Reading a nanobody interface on an archaeal FeoA-like domain

How do you cover exposed hydrophobic side chains when charges of both signs sit right beside them? That is the problem at this site on a ferrous iron transporter FeoA-like domain-containing protein from the Asgard group. A binder has to shield the greasy parts from water while compensating any charged group it buries along the way. All structures and changes in binding described here come from computation, not from measurement.

The target sequence is: MKQLLLLIDIDENKIVLVKEISAGYKAQRFLADLGIHEGERIRVTKNDVGPVIVEVKGTRVAIGRGLAIKVKVLLEE

The starting nanobody, 116 residues long, is: QVQLVESGGGLVRTGGSLRLSCAASGSIFSDYAFKWYRQAPGLQREWIATIVSEEEINYASSVEGRFTGSRENEETVYLYLNNLEPEDTAVYYCEVLDLDTDETYWGQGTQVTVSS

Numbering runs sequentially along each chain and follows no antibody scheme. The target presents a strand running from Gln3 through Leu4, Leu5 and Leu6, followed by helical Ile8 and Asp9. Nearby are Gly64 in a loop, helical Arg65, Gly66 and Ile69, and Lys72 on another strand.

In the starting model, the binder's Lys35, Trp47 and Thr50 converge on target Asp9, while its Glu56 and Glu95 pair with target Lys72 and Arg65, respectively. Each step tests an edit against the working design, meaning the best one so far. Edited residues always belong to the binder.

1. Tyr59Thr leaves predicted binding essentially unchanged. In CDR2, Tyr59 hydrogen bonds through its backbone to target Gln3, whereas Thr59 keeps no consistent contact with the target. Meanwhile, binder Thr50 picks up packing against target Ile69. The loss and gain may offset each other, or both may be minor. The working design keeps Tyr59.

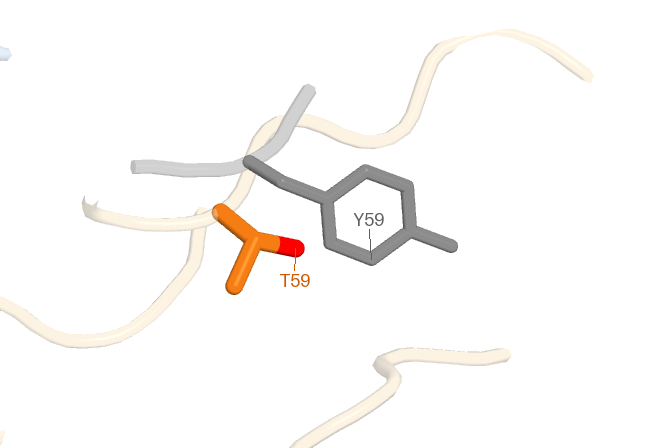
Tyr59Thr, with the old side chain in gray and the new one in orange; target residues, blue in the close-ups, are too distant to appear here. In every panel, a dashed line is a polar contact in that particular model; the text follows the consensus of the predictions, so the two can differ.

2. Asn58Tyr is predicted to bind much better. Asn58, also in CDR2, only grazes target Leu4 and Leu6, but the tyrosine lies against Leu4, Leu5 and Leu6. A small polar amide offers little to a leucine-rich strand. The likely gain comes from the broad ring burying that hydrophobic surface, with few rotatable bonds to immobilize. Tyr58 joins the working design.

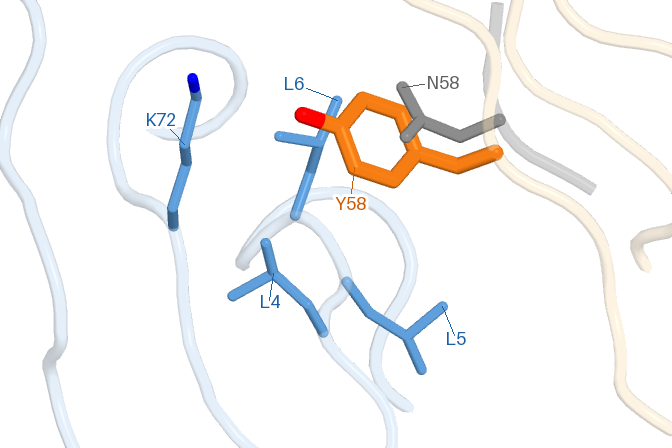
Asn58Tyr beside target Leu4, Leu5, Leu6 and Lys72.

3. With Leu99Phe, predicted affinity falls sharply. This CDR3 position packs against target Ile69 as either leucine or phenylalanine, so the contacts alone do not explain the drop. One possibility is that the larger, stiffer side chain is hard to accommodate against the helix. Leu99 stays for the next step.

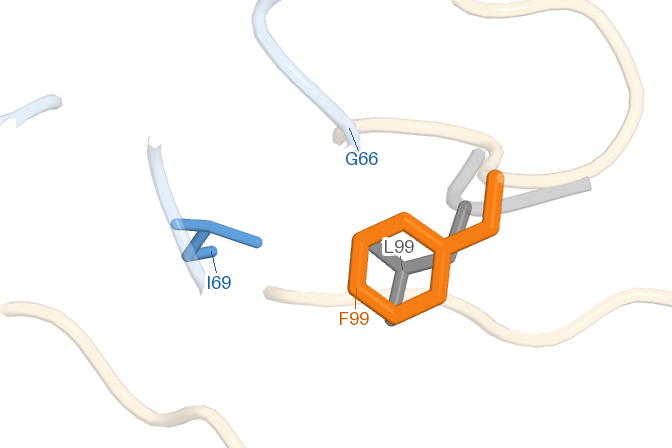
Leu99Phe near target Gly66 and Ile69.

4. Leu97Gln is predicted to bind worse. Leu97 in CDR3 rests against target Arg65, and glutamine keeps that packing while adding a hydrogen bond. Binder Leu99 also gains contacts with Arg65 and Gly66, and binder Lys35 no longer sits close to Arg65's like charge. However, the salt bridge from binder Glu95 to Arg65 disappears, as does the hydrogen bond from binder Trp47 to target Asp9. The new contacts seem a poor trade for those, and the edit is dropped.

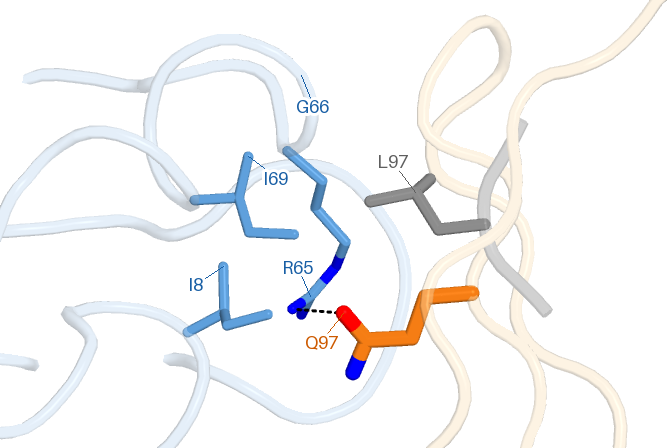
Leu97Gln with target Ile8, Arg65, Gly66 and Ile69.

5. Predicted binding is reduced by Thr50Ser. Both residues hydrogen bond from CDR2 to target Asp9, so there is no lost bond to blame. Serine lacks threonine's methyl group, which may help fill the interface and hold the hydroxyl in a useful orientation. The working design retains Thr50.

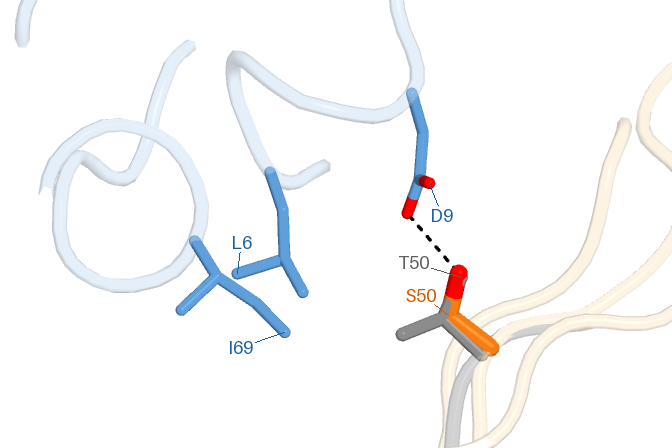
Thr50Ser among target Leu6, Asp9 and Ile69.

6. Tyr58Arg brings a large fall in predicted affinity. Arginine packs against target Gln3 and Leu6 and hydrogen bonds to the backbone of Leu4, but it gives up tyrosine's packing on Leu4 and Leu5. It also brings a positive charge close to target Lys72. Poorer coverage of the leucines and charge repulsion probably both contribute, so Tyr58 remains.

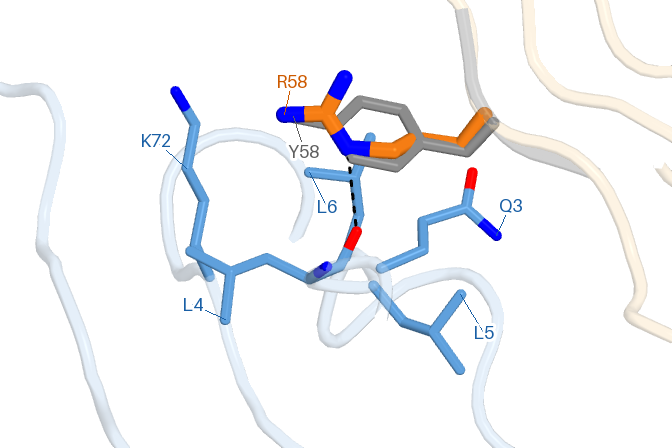
Tyr58Arg alongside target Gln3, Leu4, Leu5, Leu6 and Lys72.

7. Val52Ala is predicted to bind worse. Valine in CDR2 packs against target Ile69, and alanine still reaches it. A lone methyl group presumably covers less of the isoleucine than a branched side chain does, so a contact can survive while contributing less. Val52 is kept.

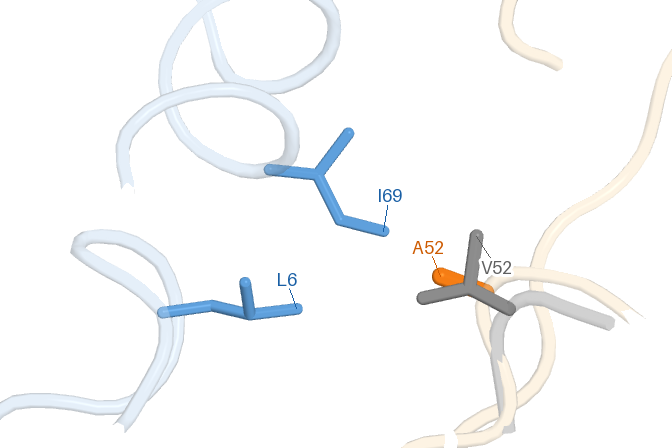
Val52Ala next to target Leu6 and Ile69.

8. Predicted affinity rises with Leu99Thr. Leucine packs on target Ile69, whereas threonine only brushes Gly66 and Ile69, and binder Asp102 now settles against target Gly64. Taken with the phenylalanine result, this suggests that less bulk at position 99 lets CDR3 seat more comfortably, although threonine's polarity could also matter. Thr99 is carried forward alongside Tyr58.

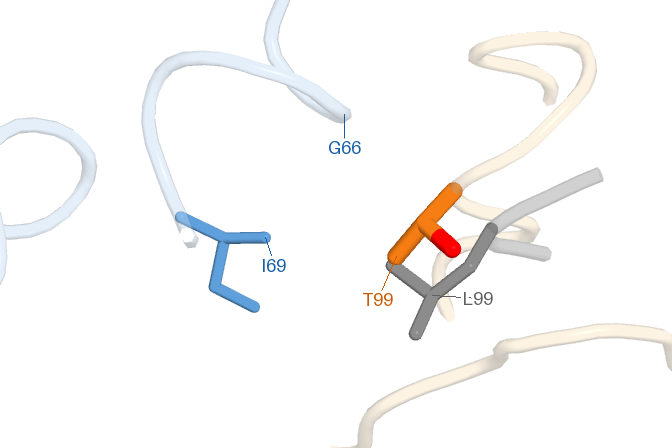
Leu99Thr near target Gly66 and Ile69.

9. Thr104Ser improves predicted binding. By this stage Thr104 in CDR3 makes only glancing contact with target Arg65, and the same is true of serine. The contacts offer no explanation, though removing the methyl group might ease the loop's conformation. Ser104 becomes part of the working design.

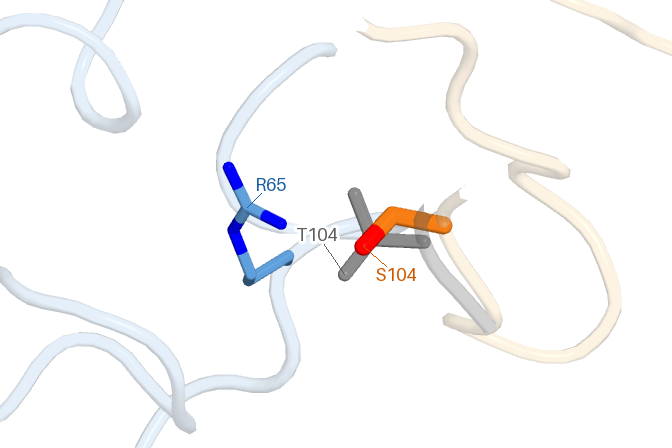
Thr104Ser beside target Arg65.

10. Glu95Arg is predicted to bind far worse. Glu95 in CDR3 forms a salt bridge with target Arg65, and the edit replaces that attraction with neighboring positive charges. Arg95 finds the backbone of target Asp48, and binder Lys35, Thr50 and Ser61 gain contacts with target Ile8, Asp9 and Gln3, respectively. Against that, Thr50 leaves target Ile69 and binder Asp102 loses its hydrogen bond to target Gly66. The charge reversal is the likeliest cause of both the rearrangement and the penalty. Glu95 stays.

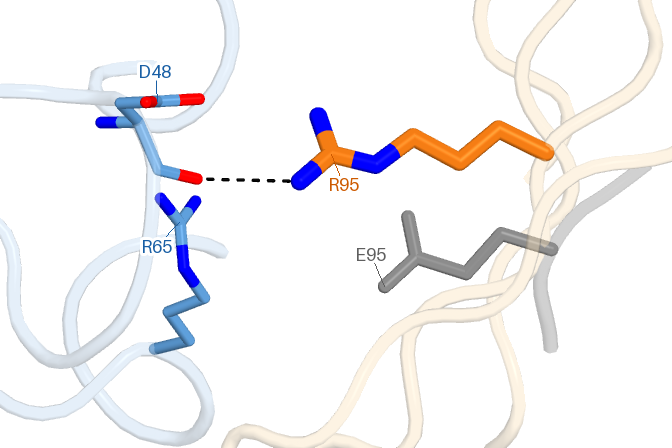
Glu95Arg with target Asp48 and Arg65.

11. After Asp102Ser, predicted binding is about the same. Aspartate in CDR3 packs against target Gly64 and hydrogen bonds to the backbone of Gly66. Serine preserves the hydrogen bond without the packing, while binder Leu97 gains contact with target Ile69. A negative charge therefore seems unnecessary here, and the Gly64 contact replaceable. With no clear gain, the working design keeps Asp102.

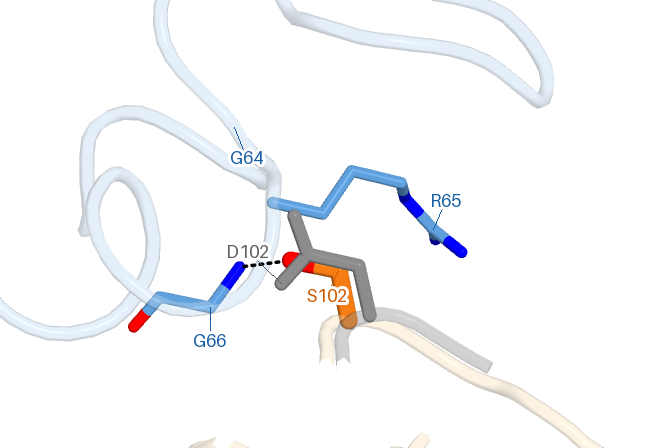
Asp102Ser near target Gly64, Arg65 and Gly66.

12. Lys35Asn greatly reduces predicted binding. Lys35 in CDR1 forms a salt bridge with target Asp9, despite lying close to the positive charge of target Arg65. The asparagine variant cannot be placed reliably on the target, so its contacts are unknown. A short, neutral amide cannot supply that salt bridge, which plausibly matters more than any relief from repulsion. Lys35 is retained.

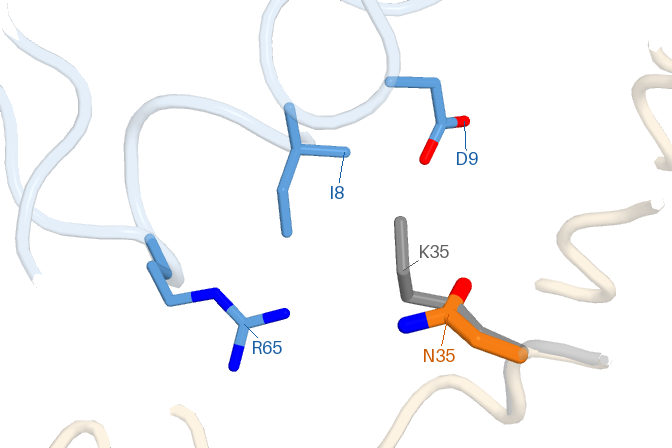
Lys35Asn, with the variant laid onto the earlier design's pose, near target Ile8, Asp9 and Arg65.

13. Thr99Leu, which restores the original residue with Ser104 now present, lowers predicted affinity. Leucine again packs on target Ile69, and hydrogen bonds appear from binder Lys35 to the target's Ile8 backbone and from binder Ser104 to target Arg65. Yet binder Thr50 loses its packing on Ile69, and binder Asp102 its packing on target Gly64. This agrees with step 8 and suggests that bulk here compromises the fit of other residues. Thr99 stays.

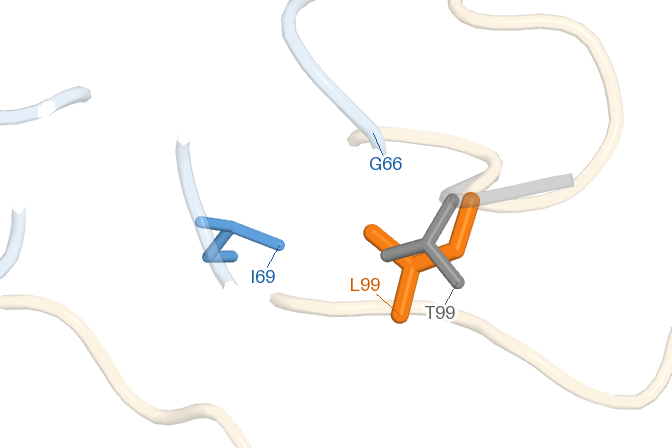
Thr99Leu beside target Gly66 and Ile69.

14. Tyr58Arg, now tried with Thr99 and Ser104 in place, is predicted to bind worse. Arginine again hydrogen bonds to the target's Leu4 backbone and sits near Lys72, and of the leucines it packs only on Leu6. Binder Ser104 gains a hydrogen bond to target Arg65. The penalty is smaller than in step 6, but its direction holds in both backgrounds, and the working design keeps tyrosine.

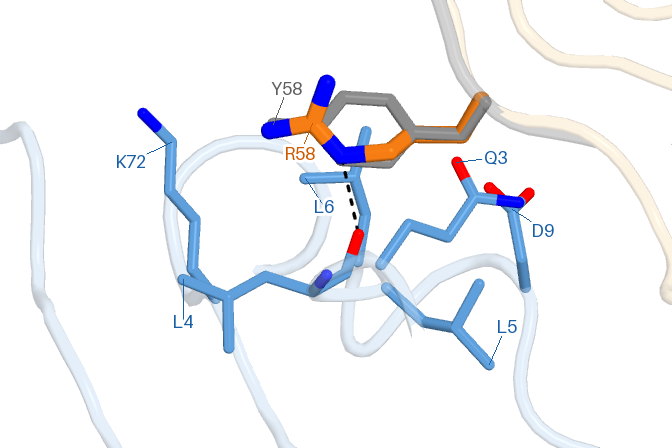
Tyr58Arg with target Gln3, Leu4, Leu5, Leu6, Asp9 and Lys72.

15. Predicted affinity falls steeply with Tyr58Lys. Lysine hydrogen bonds to the target's Leu4 backbone and packs on Leu4 and Leu6, and binder Thr50 also reaches Leu6, but tyrosine's contact with Leu5 is lost. No close approach to target Lys72 appears this time, so that repulsion alone is unlikely to explain the pattern at position 58. Asparagine, arginine and lysine all lack a broad hydrophobic ring, and all miss Leu5. The edit is not kept.

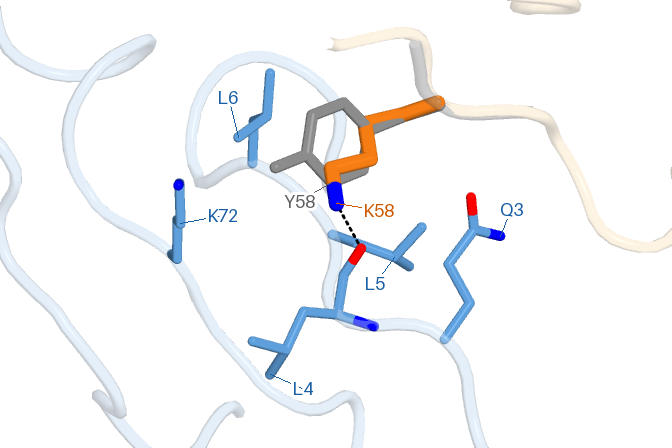
Tyr58Lys against target Gln3, Leu4, Leu5, Leu6 and Lys72.

16. Thr50Arg is predicted to bind much worse. Threonine hydrogen bonds to target Asp9 and packs on Ile69. Arginine packs on both and forms a salt bridge with Asp9, while binder Ser104 gains a hydrogen bond to target Arg65. But binder Lys35 loses its own salt bridge to Asp9, and binder Val52 and Asp102 lose their packing on target Ile69 and Gly64, respectively. The long side chain appears to displace an existing partner and disturb the surrounding fit. Thr50 remains.

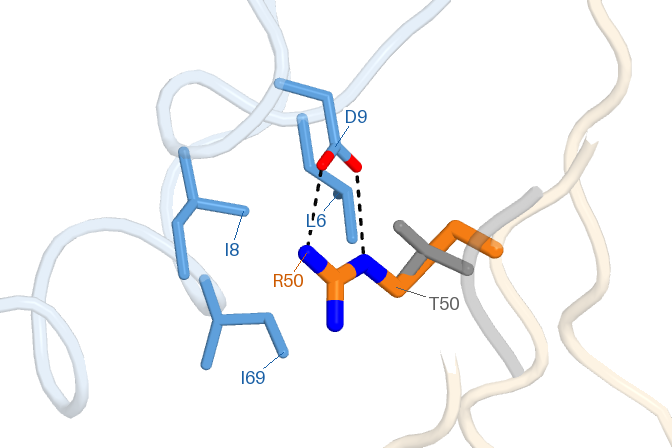
Thr50Arg among target Leu6, Ile8, Asp9 and Ile69.

The best design overall is Asn58Tyr/Leu99Thr/Thr104Ser. It is predicted to bind far better than the starting nanobody, and its interface is modelled with confidence.

Its sequence is: QVQLVESGGGLVRTGGSLRLSCAASGSIFSDYAFKWYRQAPGLQREWIATIVSEEEIYYASSVEGRFTGSRENEETVYLYLNNLEPEDTAVYYCEVLDTDTDESYWGQGTQVTVSS

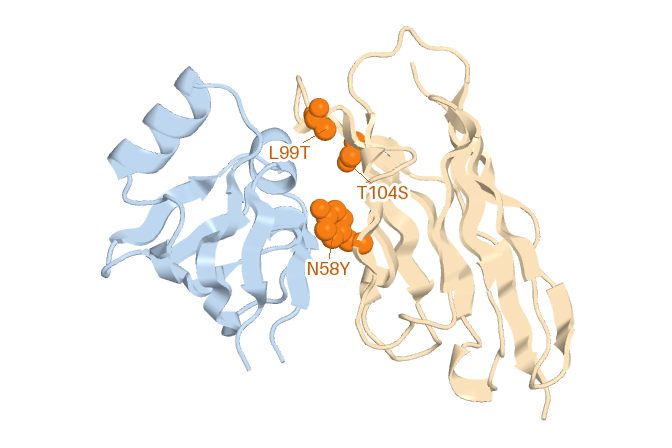
The whole final complex, with the target in pale blue, the binder in pale orange and the side chains that differ from the start as orange spheres.

For this target, the predictions favor an aromatic side chain at binder position 58 to cover target Leu4, Leu5 and Leu6, with tyrosine the one tested. They also favor complementary charges: binder Lys35 against target Asp9, and binder Glu95 against target Arg65. Binder Trp47 on target Leu5 and Asp9, and binder Glu56 paired with target Lys72, are part of the modelled interface too, though neither is varied here.

Around those contacts, the preference is for compact packing. Binder Thr50 offers a hydroxyl to target Asp9 while touching Ile69, Val52 covers Ile69, and Leu97 lies against target Arg65. In CDR3, the smaller polar residues Thr99 and Ser104 are preferred, while Asp102 tolerates serine and Tyr59 in CDR2 tolerates threonine.

The predictions argue against positive side chains at binder positions 50, 58 and 95, bulky hydrophobes at 99, glutamine at 97, and trimming Lys35, Thr50 or Val52. Above all, they disfavor adding a hydrogen bond or salt bridge at the expense of the leucine coverage or the charge pairs already in place.